# Side-chain swaps in a minibinder against an ArsR family protein

The target is a putative transcriptional regulatory protein of the ArsR family, from Pseudomonadota.

Target sequence: MEISHAVAALGALAQQTRLRVFRLLITEGAKGLPATEIAARLGVRRNLMSAHLRALHQAGLSISRREGRQIYHAVDVAAVRHLLTFLVQDCCQGNADQCASLLNDILPLTGCKGEASMGQELLN

Starting binder sequence: MSKKKLKKKLKKKAFARLILSFDASLARSRGKGWTAKSFMAALQNILEEMMAANRMINRMVGGGNEEEDDDYFFFNDEDDEDLFQ

Predicted structure:
Amino acid sequence: MEISHAVAALGALAQQTRLRVFRLLITEGAKGLPATEIAARLGVRRNLMSAHLRALHQAGLSISRREGRQIYHAVDVAAVRHLLTFLVQDCCQGNADQCASLLNDILPLTGCKGEASMGQELLN
Amino acid sequence: MSKKKLKKKLKKKAFARLILSFDASLARSRGKGWTAKSFMAALQNILEEMMAANRMINRMVGGGNEEEDDDYFFFNDEDDEDLFQ
Repeated sequence: MEISHAVAALGALAQQTRLRVFRLLITEGAKGLPATEIAARLGVRRNLMSAHLRALHQAGLSISRREGRQIYHAVDVAAVRHLLTFLVQDCCQGNADQCASLLNDILPLTGCKGEASMGQELLN
Repeated sequence: MSKKKLKKKLKKKAFARLILSFDASLARSRGKGWTAKSFMAALQNILEEMMAANRMINRMVGGGNEEEDDDYFFFNDEDDEDLFQ
């Protein structure tokens, strides 16, 4: 991963509403949520929410899928793992197991609901 | 260059500088180990610095609403509108 990709991804997260969206979608796991539900839960107007979701998607942090008549948005956990790996790669050099353990502690192990709302308040 | 393009250029440069500073901070912690808490604290700090830089650049350049003027960091002005209703 190049620095330009990290700039785009972290830049998309460096906005209070987008960070709140990201945290919410992490707790929803692989199922995700429709844009209308995200907007309702965060109290954000729908046109503004659409723009925030587009920014997260353009930065590679989220994926979308059609399910019936609705579009669901979810965090792209693999992409986020690659971003975090880029951020820690020099720190973990020569100790791949320590790096993997750190990343597993930060990221949920699965996109499904785990033991808890895995997202904690890690990014707030 | 348009104000929108200037903002994007300035933000890319500021964010890259902040990310490189974060990497240097991680290097200083090498050899002592990291915890998830200390890493996430460092990450939160850089995100807050990026938010501050974003606000400062918006103010310096102007040309938009403050609440909606974060530009969402679009690189190519492509639209994926049927995905974001």

All structures and effects on binding described here are computed, so they are presumably reasonable estimates but are not measurements.

## Asp71 to Leu

The first mutant swaps Asp71 to Leu in the binder's third helix, where the aspartate has no stable target partner. Predicted binding improves greatly. Leu71 rests against target Ala51, while binder Glu67 gains contact with target Leu48, and binder Phe74 with target Ala12 and Arg18. A nonpolar side chain probably helps seat this helix, and the mutant becomes the baseline.

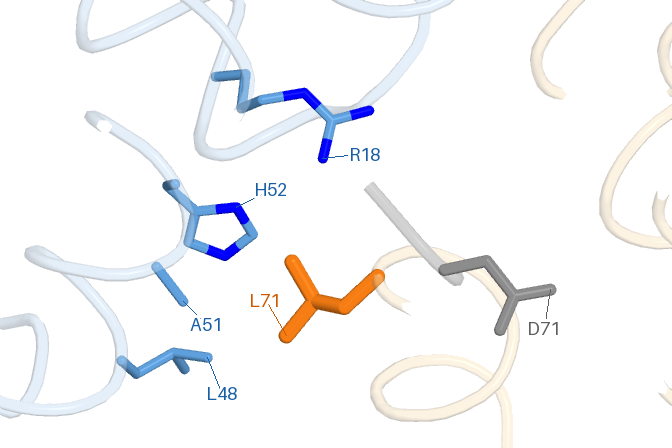
Binder Asp71 to Leu, with the old side chain in gray, the new one in orange, and target Arg18, Leu48, Ala51 and His52 in blue. Only one of the repeated predictions is pictured each time, with dashes for its possible hydrogen bonds; the text follows the consensus of the predictions, so the two can differ.

## Glu67 to Leu

Binder Glu67, which lies against target Leu48, changes to Leu. Grafting this swap onto the baseline is predicted to loosen its grip sharply. The mutant cannot be placed reliably on the target, so its contacts offer no explanation. The glutamate's charge may matter more than its nonpolar neighbor suggests.

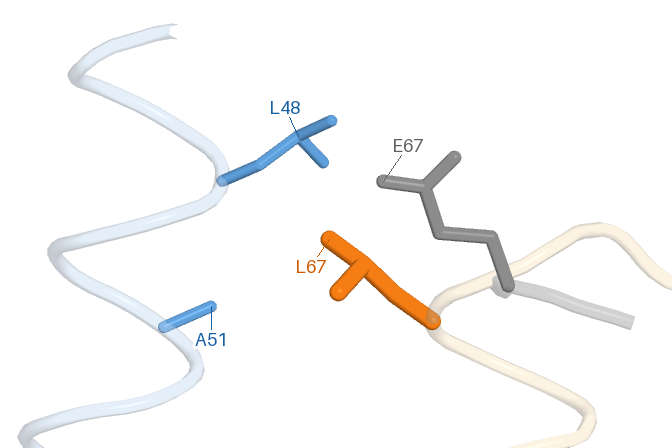
Binder Glu67 to Leu, shown with target Leu48 and Ala51.

## Phe22 to Lys

In the binder's first helix, Phe22 to Lys replaces a ring that touches target Leu87. The mutant's computed affinity sinks far below the baseline. No dependable bound arrangement emerges, plausibly because burying a charge against leucine is costly.

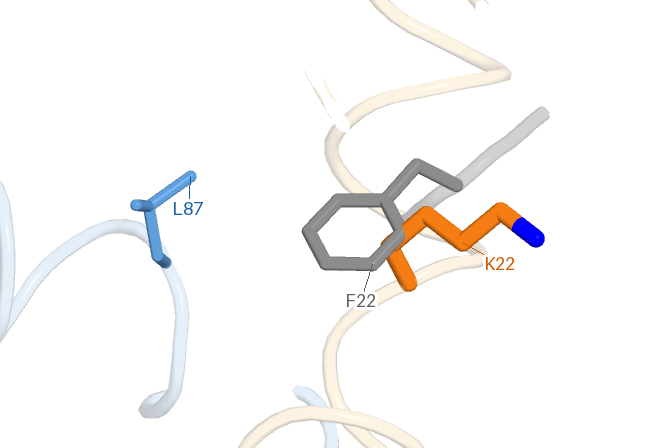
Binder Phe22 to Lys, shown with target Leu87.

## Leu47 to Trp

Leu47 to Trp alters the binder's second helix where it meets target Leu10, Leu13 and Ala14. With this swap, modelled binding comes out much weaker than for the baseline. The binder's position becomes uncertain. Tryptophan is also hydrophobic, so the likely difficulty is fitting its large, rigid ring into the space leucine occupies.

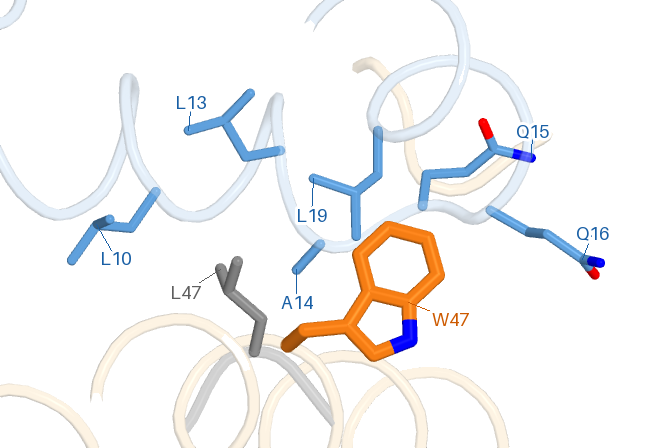
Binder Leu47 to Trp, overlaid on the baseline pose, with target Leu10, Leu13, Ala14, Gln15, Gln16 and Leu19.

## Phe22 to Asn

Binder Phe22, the partner of target Leu87, changes to the small, neutral Asn. Predicted binding worsens greatly. Asn22 makes no lasting contact, and binder Leu26 and Met40 part from target Val88 and Ile106, respectively. Together with the lysine mutant, this suggests that losing the hydrophobic ring is costly whether or not a charge replaces it.

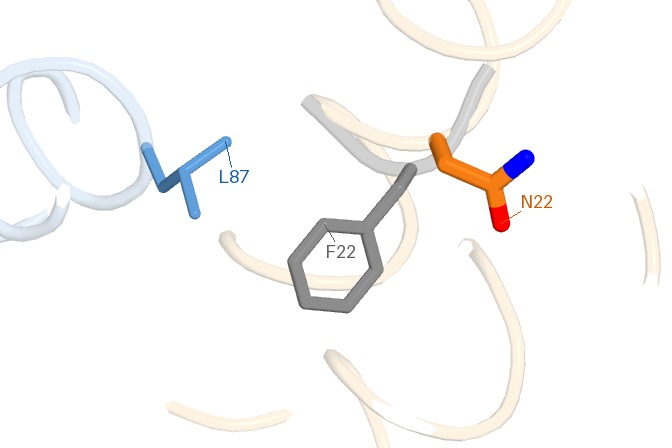
Binder Phe22 to Asn, shown with target Leu87.

## Leu71 to Gln

Leu71 to Gln puts an amide where the binder touches target Ala51. The swap is expected to loosen the baseline's grip considerably. Gln71 still reaches that alanine, but binder Phe74 loses target Ala12 and Arg18, and binder Leu26 loses target Val88. Touching the alanine is apparently insufficient, and leucine's nonpolar tip may support the surrounding packing.

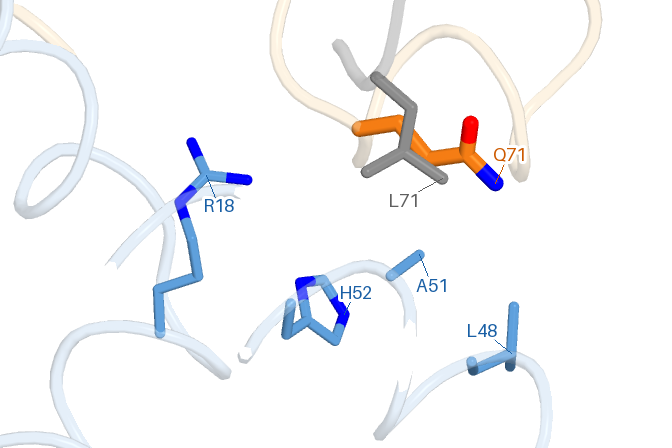
Binder Leu71 to Gln, shown with target Arg18, Leu48, Ala51 and His52.

## Asp23 to Glu

Asp23 to Glu lengthens an acidic side chain in the binder's first helix, close to the similarly charged target Asp90. The mutant's predicted affinity rises above the baseline. Glu23 remains near the same aspartate, so the contacts do not explain the gain, although the extra methylene may give the charges more freedom to avoid each other. The swap joins Leu71 in the baseline.

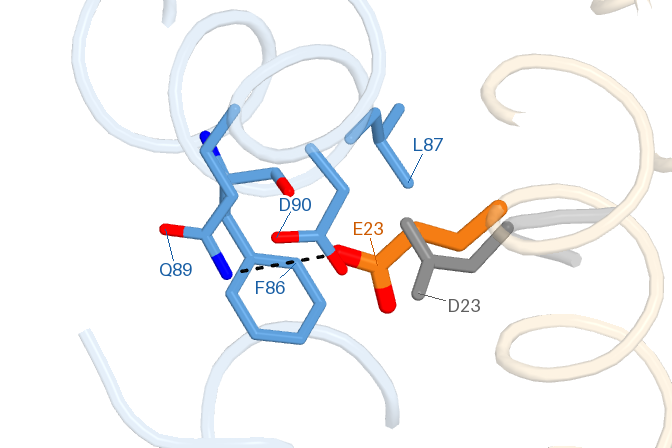
Binder Asp23 to Glu, shown with target Phe86, Leu87, Gln89 and Asp90.

## Ala36 to Ser

Ala36 to Ser adds a hydroxyl where the binder's second helix meets target Asp105 and Ile106. Computed binding comes out about equal to the baseline. Ser36 keeps both contacts, suggesting that this partly polar spot accepts either small residue. The baseline retains alanine.

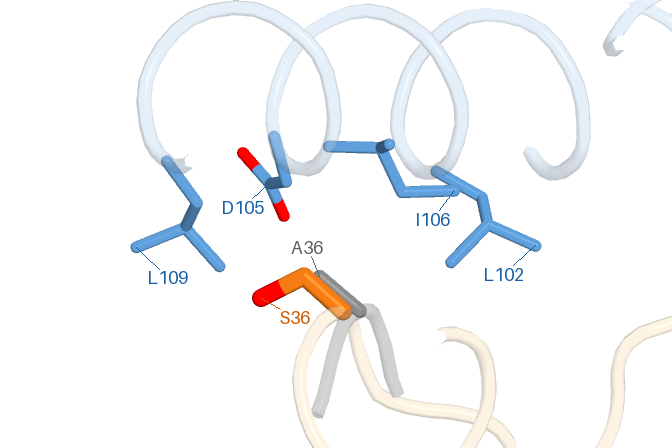
Binder Ala36 to Ser, shown with target Leu102, Asp105, Ile106 and Leu109.

## Phe39 to His

Binder Phe39, a second-helix residue nestled among target Leu84, Val88 and Ile106, changes to His. Predicted binding worsens severely, and the modelled complex is too uncertain to assign contacts. Histidine keeps a ring, but it is probably too polar, and perhaps too small, for this aliphatic patch.

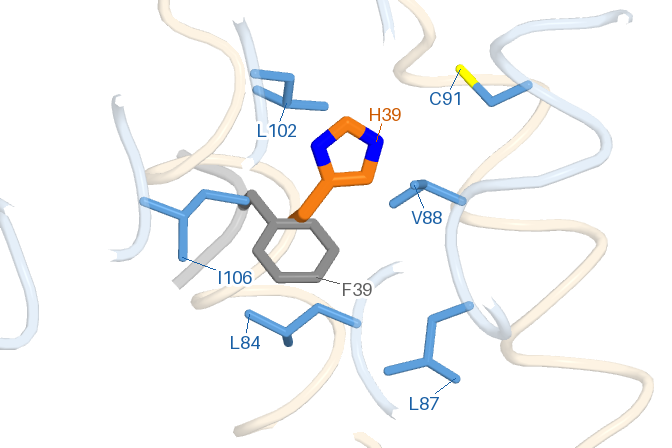
Binder Phe39 to His, overlaid on the baseline pose, with target Leu84, Leu87, Val88, Cys91, Leu102 and Ile106.

## Ala27 to Leu

Ala27 to Leu enlarges a residue of the binder's first helix that touches target Asp90. Grafting it onto the baseline leaves the predicted grip essentially unchanged. Leu27 meets the same aspartate and finds no additional partner, which may be why the extra bulk brings no benefit. The swap is not carried forward.

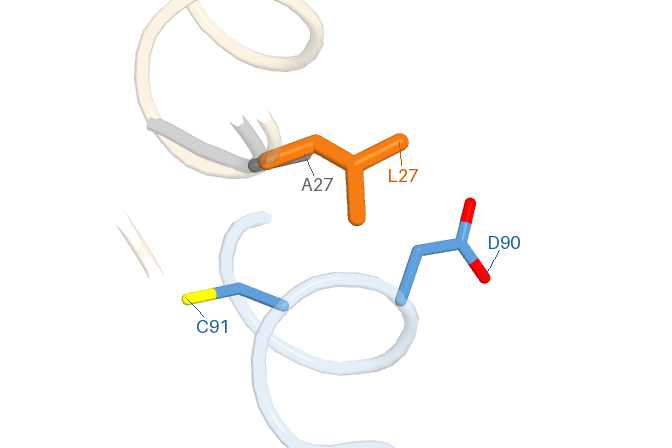
Binder Ala27 to Leu, shown with target Asp90 and Cys91.

## Asp70 to Ser

Binder Asp70, in the third helix, forms a salt bridge with target Arg18 in the baseline and here becomes Ser. The mutant's modelled affinity falls below the baseline. Ser70 hydrogen-bonds to the same arginine, but a neutral hydroxyl probably replaces only part of the attraction a carboxylate provides.

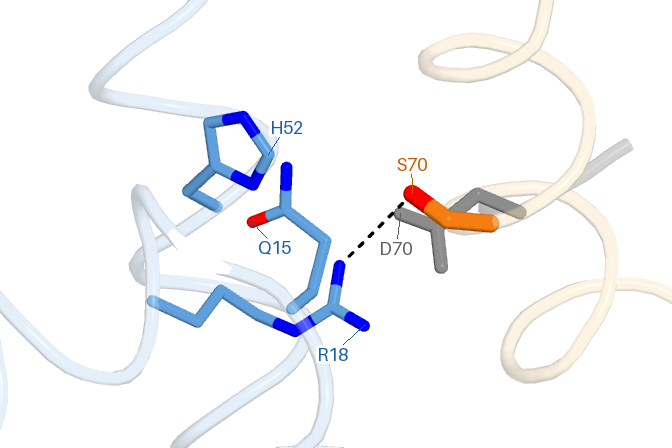
Binder Asp70 to Ser, shown with target Gln15, Arg18 and His52.

## Leu47 to Lys

Binder Leu47, which in the current baseline touches target Leu19 as well as Leu10, Leu13 and Ala14, changes to Lys. Predicted binding comes out far weaker, with no trustworthy placement of the binder. Lysine is flexible, but these nonpolar side chains presumably offer nothing to compensate for stripping water from its charge.

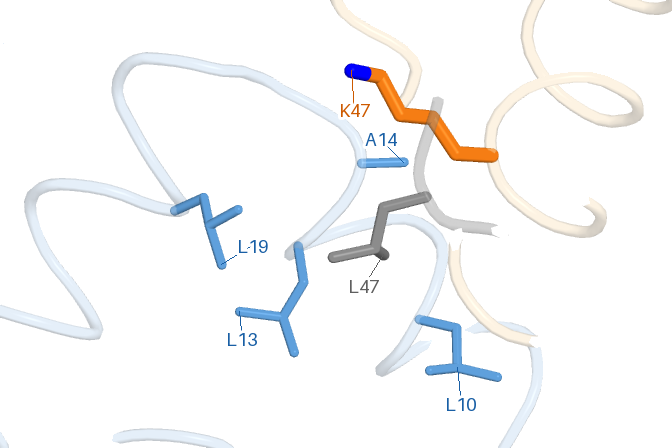
Binder Leu47 to Lys, shown with target Leu10, Leu13, Ala14 and Leu19.

## Leu71 to Thr

Binder Leu71, beside target Ala51, changes to the shorter Thr. Computed binding worsens greatly. Thr71 touches target Ala51 and His52, and binder Arg30 gains a hydrogen bond to the backbone of target Asp90. Binder Asp70 now meets target Gln15 and makes a backbone hydrogen bond with target Arg18.

However, binder Phe74 loses target Arg18 and Ala55, and binder Leu47 loses target Leu19. As with aspartate and glutamine at this position, the nearby phenylalanine is less fully engaged, and the new contacts apparently cannot make up for lost packing.

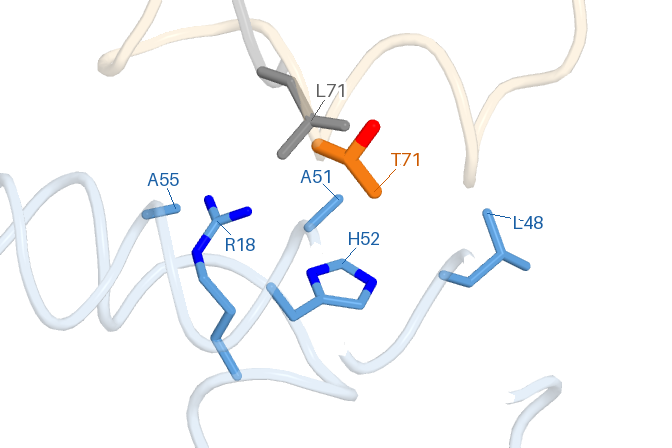
Binder Leu71 to Thr, shown with target Arg18, Leu48, Ala51, His52 and Ala55.

## Asp70 to Thr

Asp70 to Thr replaces the binder's salt-bridge partner for target Arg18. The swap is predicted to loosen the baseline's grip sharply. Thr70 lies against target Gln15 and makes a backbone hydrogen bond with the arginine, while binder Leu47 and Phe74 lose target Leu19 and Arg18, respectively. Serine also lacks the charge, so threonine's larger penalty may reflect its branching near the backbone, which helices accommodate poorly.

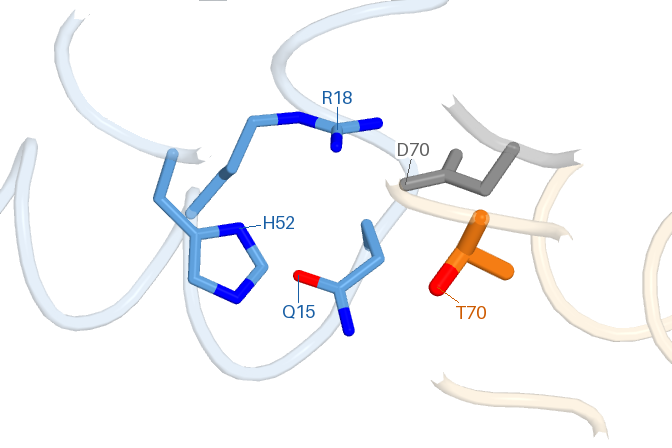
Binder Asp70 to Thr, shown with target Gln15, Arg18 and His52.

## Leu47 to Arg

Binder Leu47 changes to Arg amid target Leu10, Leu13, Ala14 and Leu19. The mutant's expected affinity drops far below the baseline, and its bound geometry is unresolved. Arginine is both bulky and charged, and together with the tryptophan and lysine mutants it points to a site suited to a medium-sized nonpolar residue.

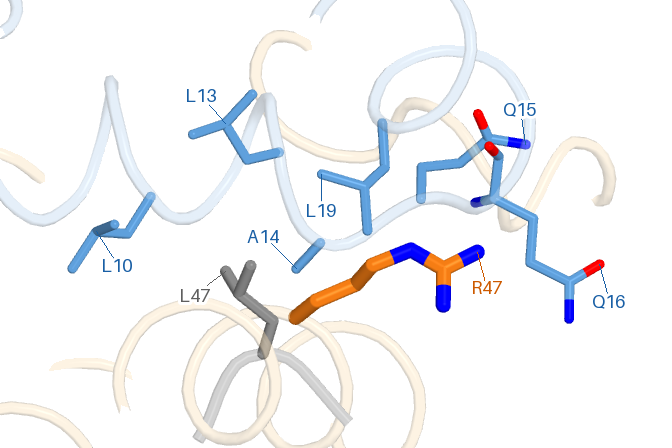
Binder Leu47 to Arg, overlaid on the baseline pose, with target Leu10, Leu13, Ala14, Gln15, Gln16 and Leu19.

## Met50 to Gln

Met50 to Gln alters a residue of the binder's second helix that covers target Leu10 and Ala14. Modelled binding comes out much weaker than for the baseline. Gln50 keeps only the alanine contact, and binder Leu47 loses target Leu19. The old and new side chains are similar in length, so polarity is the likely cause.

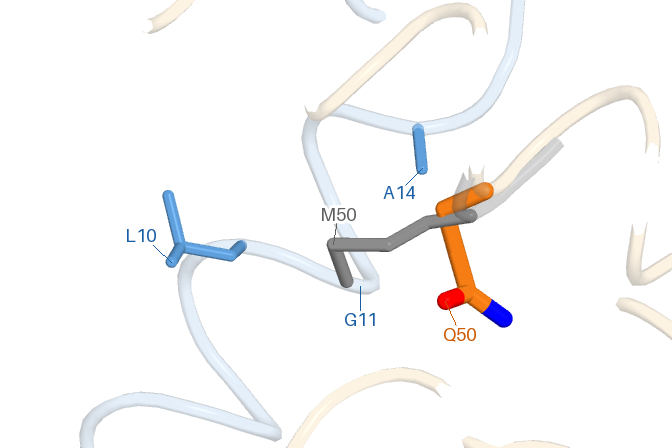
Binder Met50 to Gln, shown with target Leu10, Gly11 and Ala14.

## Ile46 to Leu

Binder Ile46, a second-helix residue with no consistent target contact, changes to its isomer Leu. Predicted binding improves, and the swap is kept. Leu46 just grazes target Leu10, while binder Gly31, in a loop, gains a backbone hydrogen bond with target Gln98. So slight a direct contact explains little, and leucine's greater preference for helices may contribute.

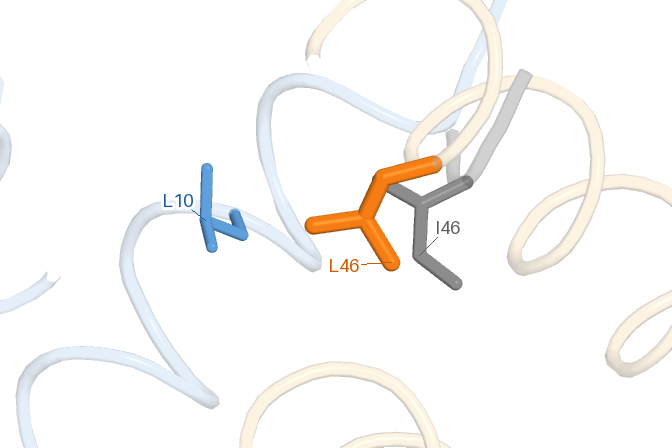
Binder Ile46 to Leu, shown with target Leu10.

## Asp23 to Glu, Ile46 to Leu and Asp71 to Leu together

The best design of the series carries these three swaps. Its interface is modelled with confidence, and it is predicted to bind far better than the starting binder.

Best binder sequence: MSKKKLKKKLKKKAFARLILSFEASLARSRGKGWTAKSFMAALQNLLEEMMAANRMINRMVGGGNEEEDDLYFFFNDEDDEDLFQ

In this complex, binder Glu67 forms a salt bridge with target Arg45, a possible reason why leucine is a poor substitute there. Binder Asp70 touches target Gln15 and meets target Arg18 through a backbone hydrogen bond, much as Thr70 does. A fixed salt bridge is therefore unlikely to be the whole reason aspartate is preferred.

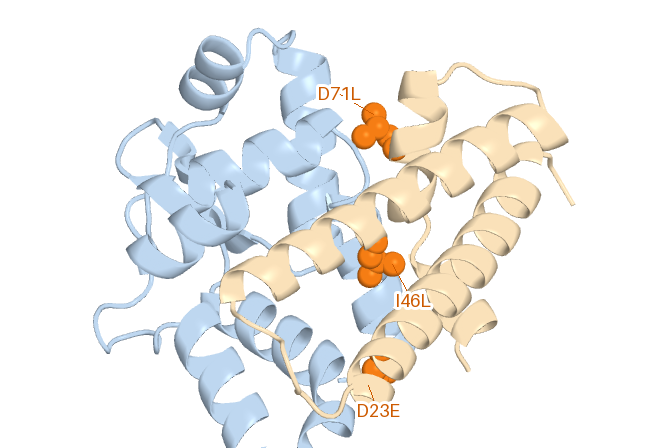
The whole complex, with the target in pale blue, the binder in pale orange, and the swapped binder side chains Glu23, Leu46 and Leu71 as orange spheres.

## What the target wants from a binder

The predictions favor hydrophobic contacts from all three binder helices. Binder Leu47 and Met50 cover the patch around target Leu10 and Ala14, while binder Phe22 and Phe39 cover the one formed by target Leu84, Leu87, Val88 and Ile106. Binder Leu71, against target Ala51 and His52, gives the largest predicted gain and appears to support the packing of binder Phe74.

Around these contacts, the predictions favor acidic residues at binder positions 67 and 70, near target Arg45 and Arg18. They also prefer Glu to Asp at binder position 23 and Leu to Ile at 46, for less evident reasons. Ser at binder position 36 and Leu at 27 are tolerated without benefit.

The binder swaps they disfavor are polar or charged residues at positions 22, 39, 47, 50 and 71, a ring as large as tryptophan at 47, and removal of the acid at 67 or 70.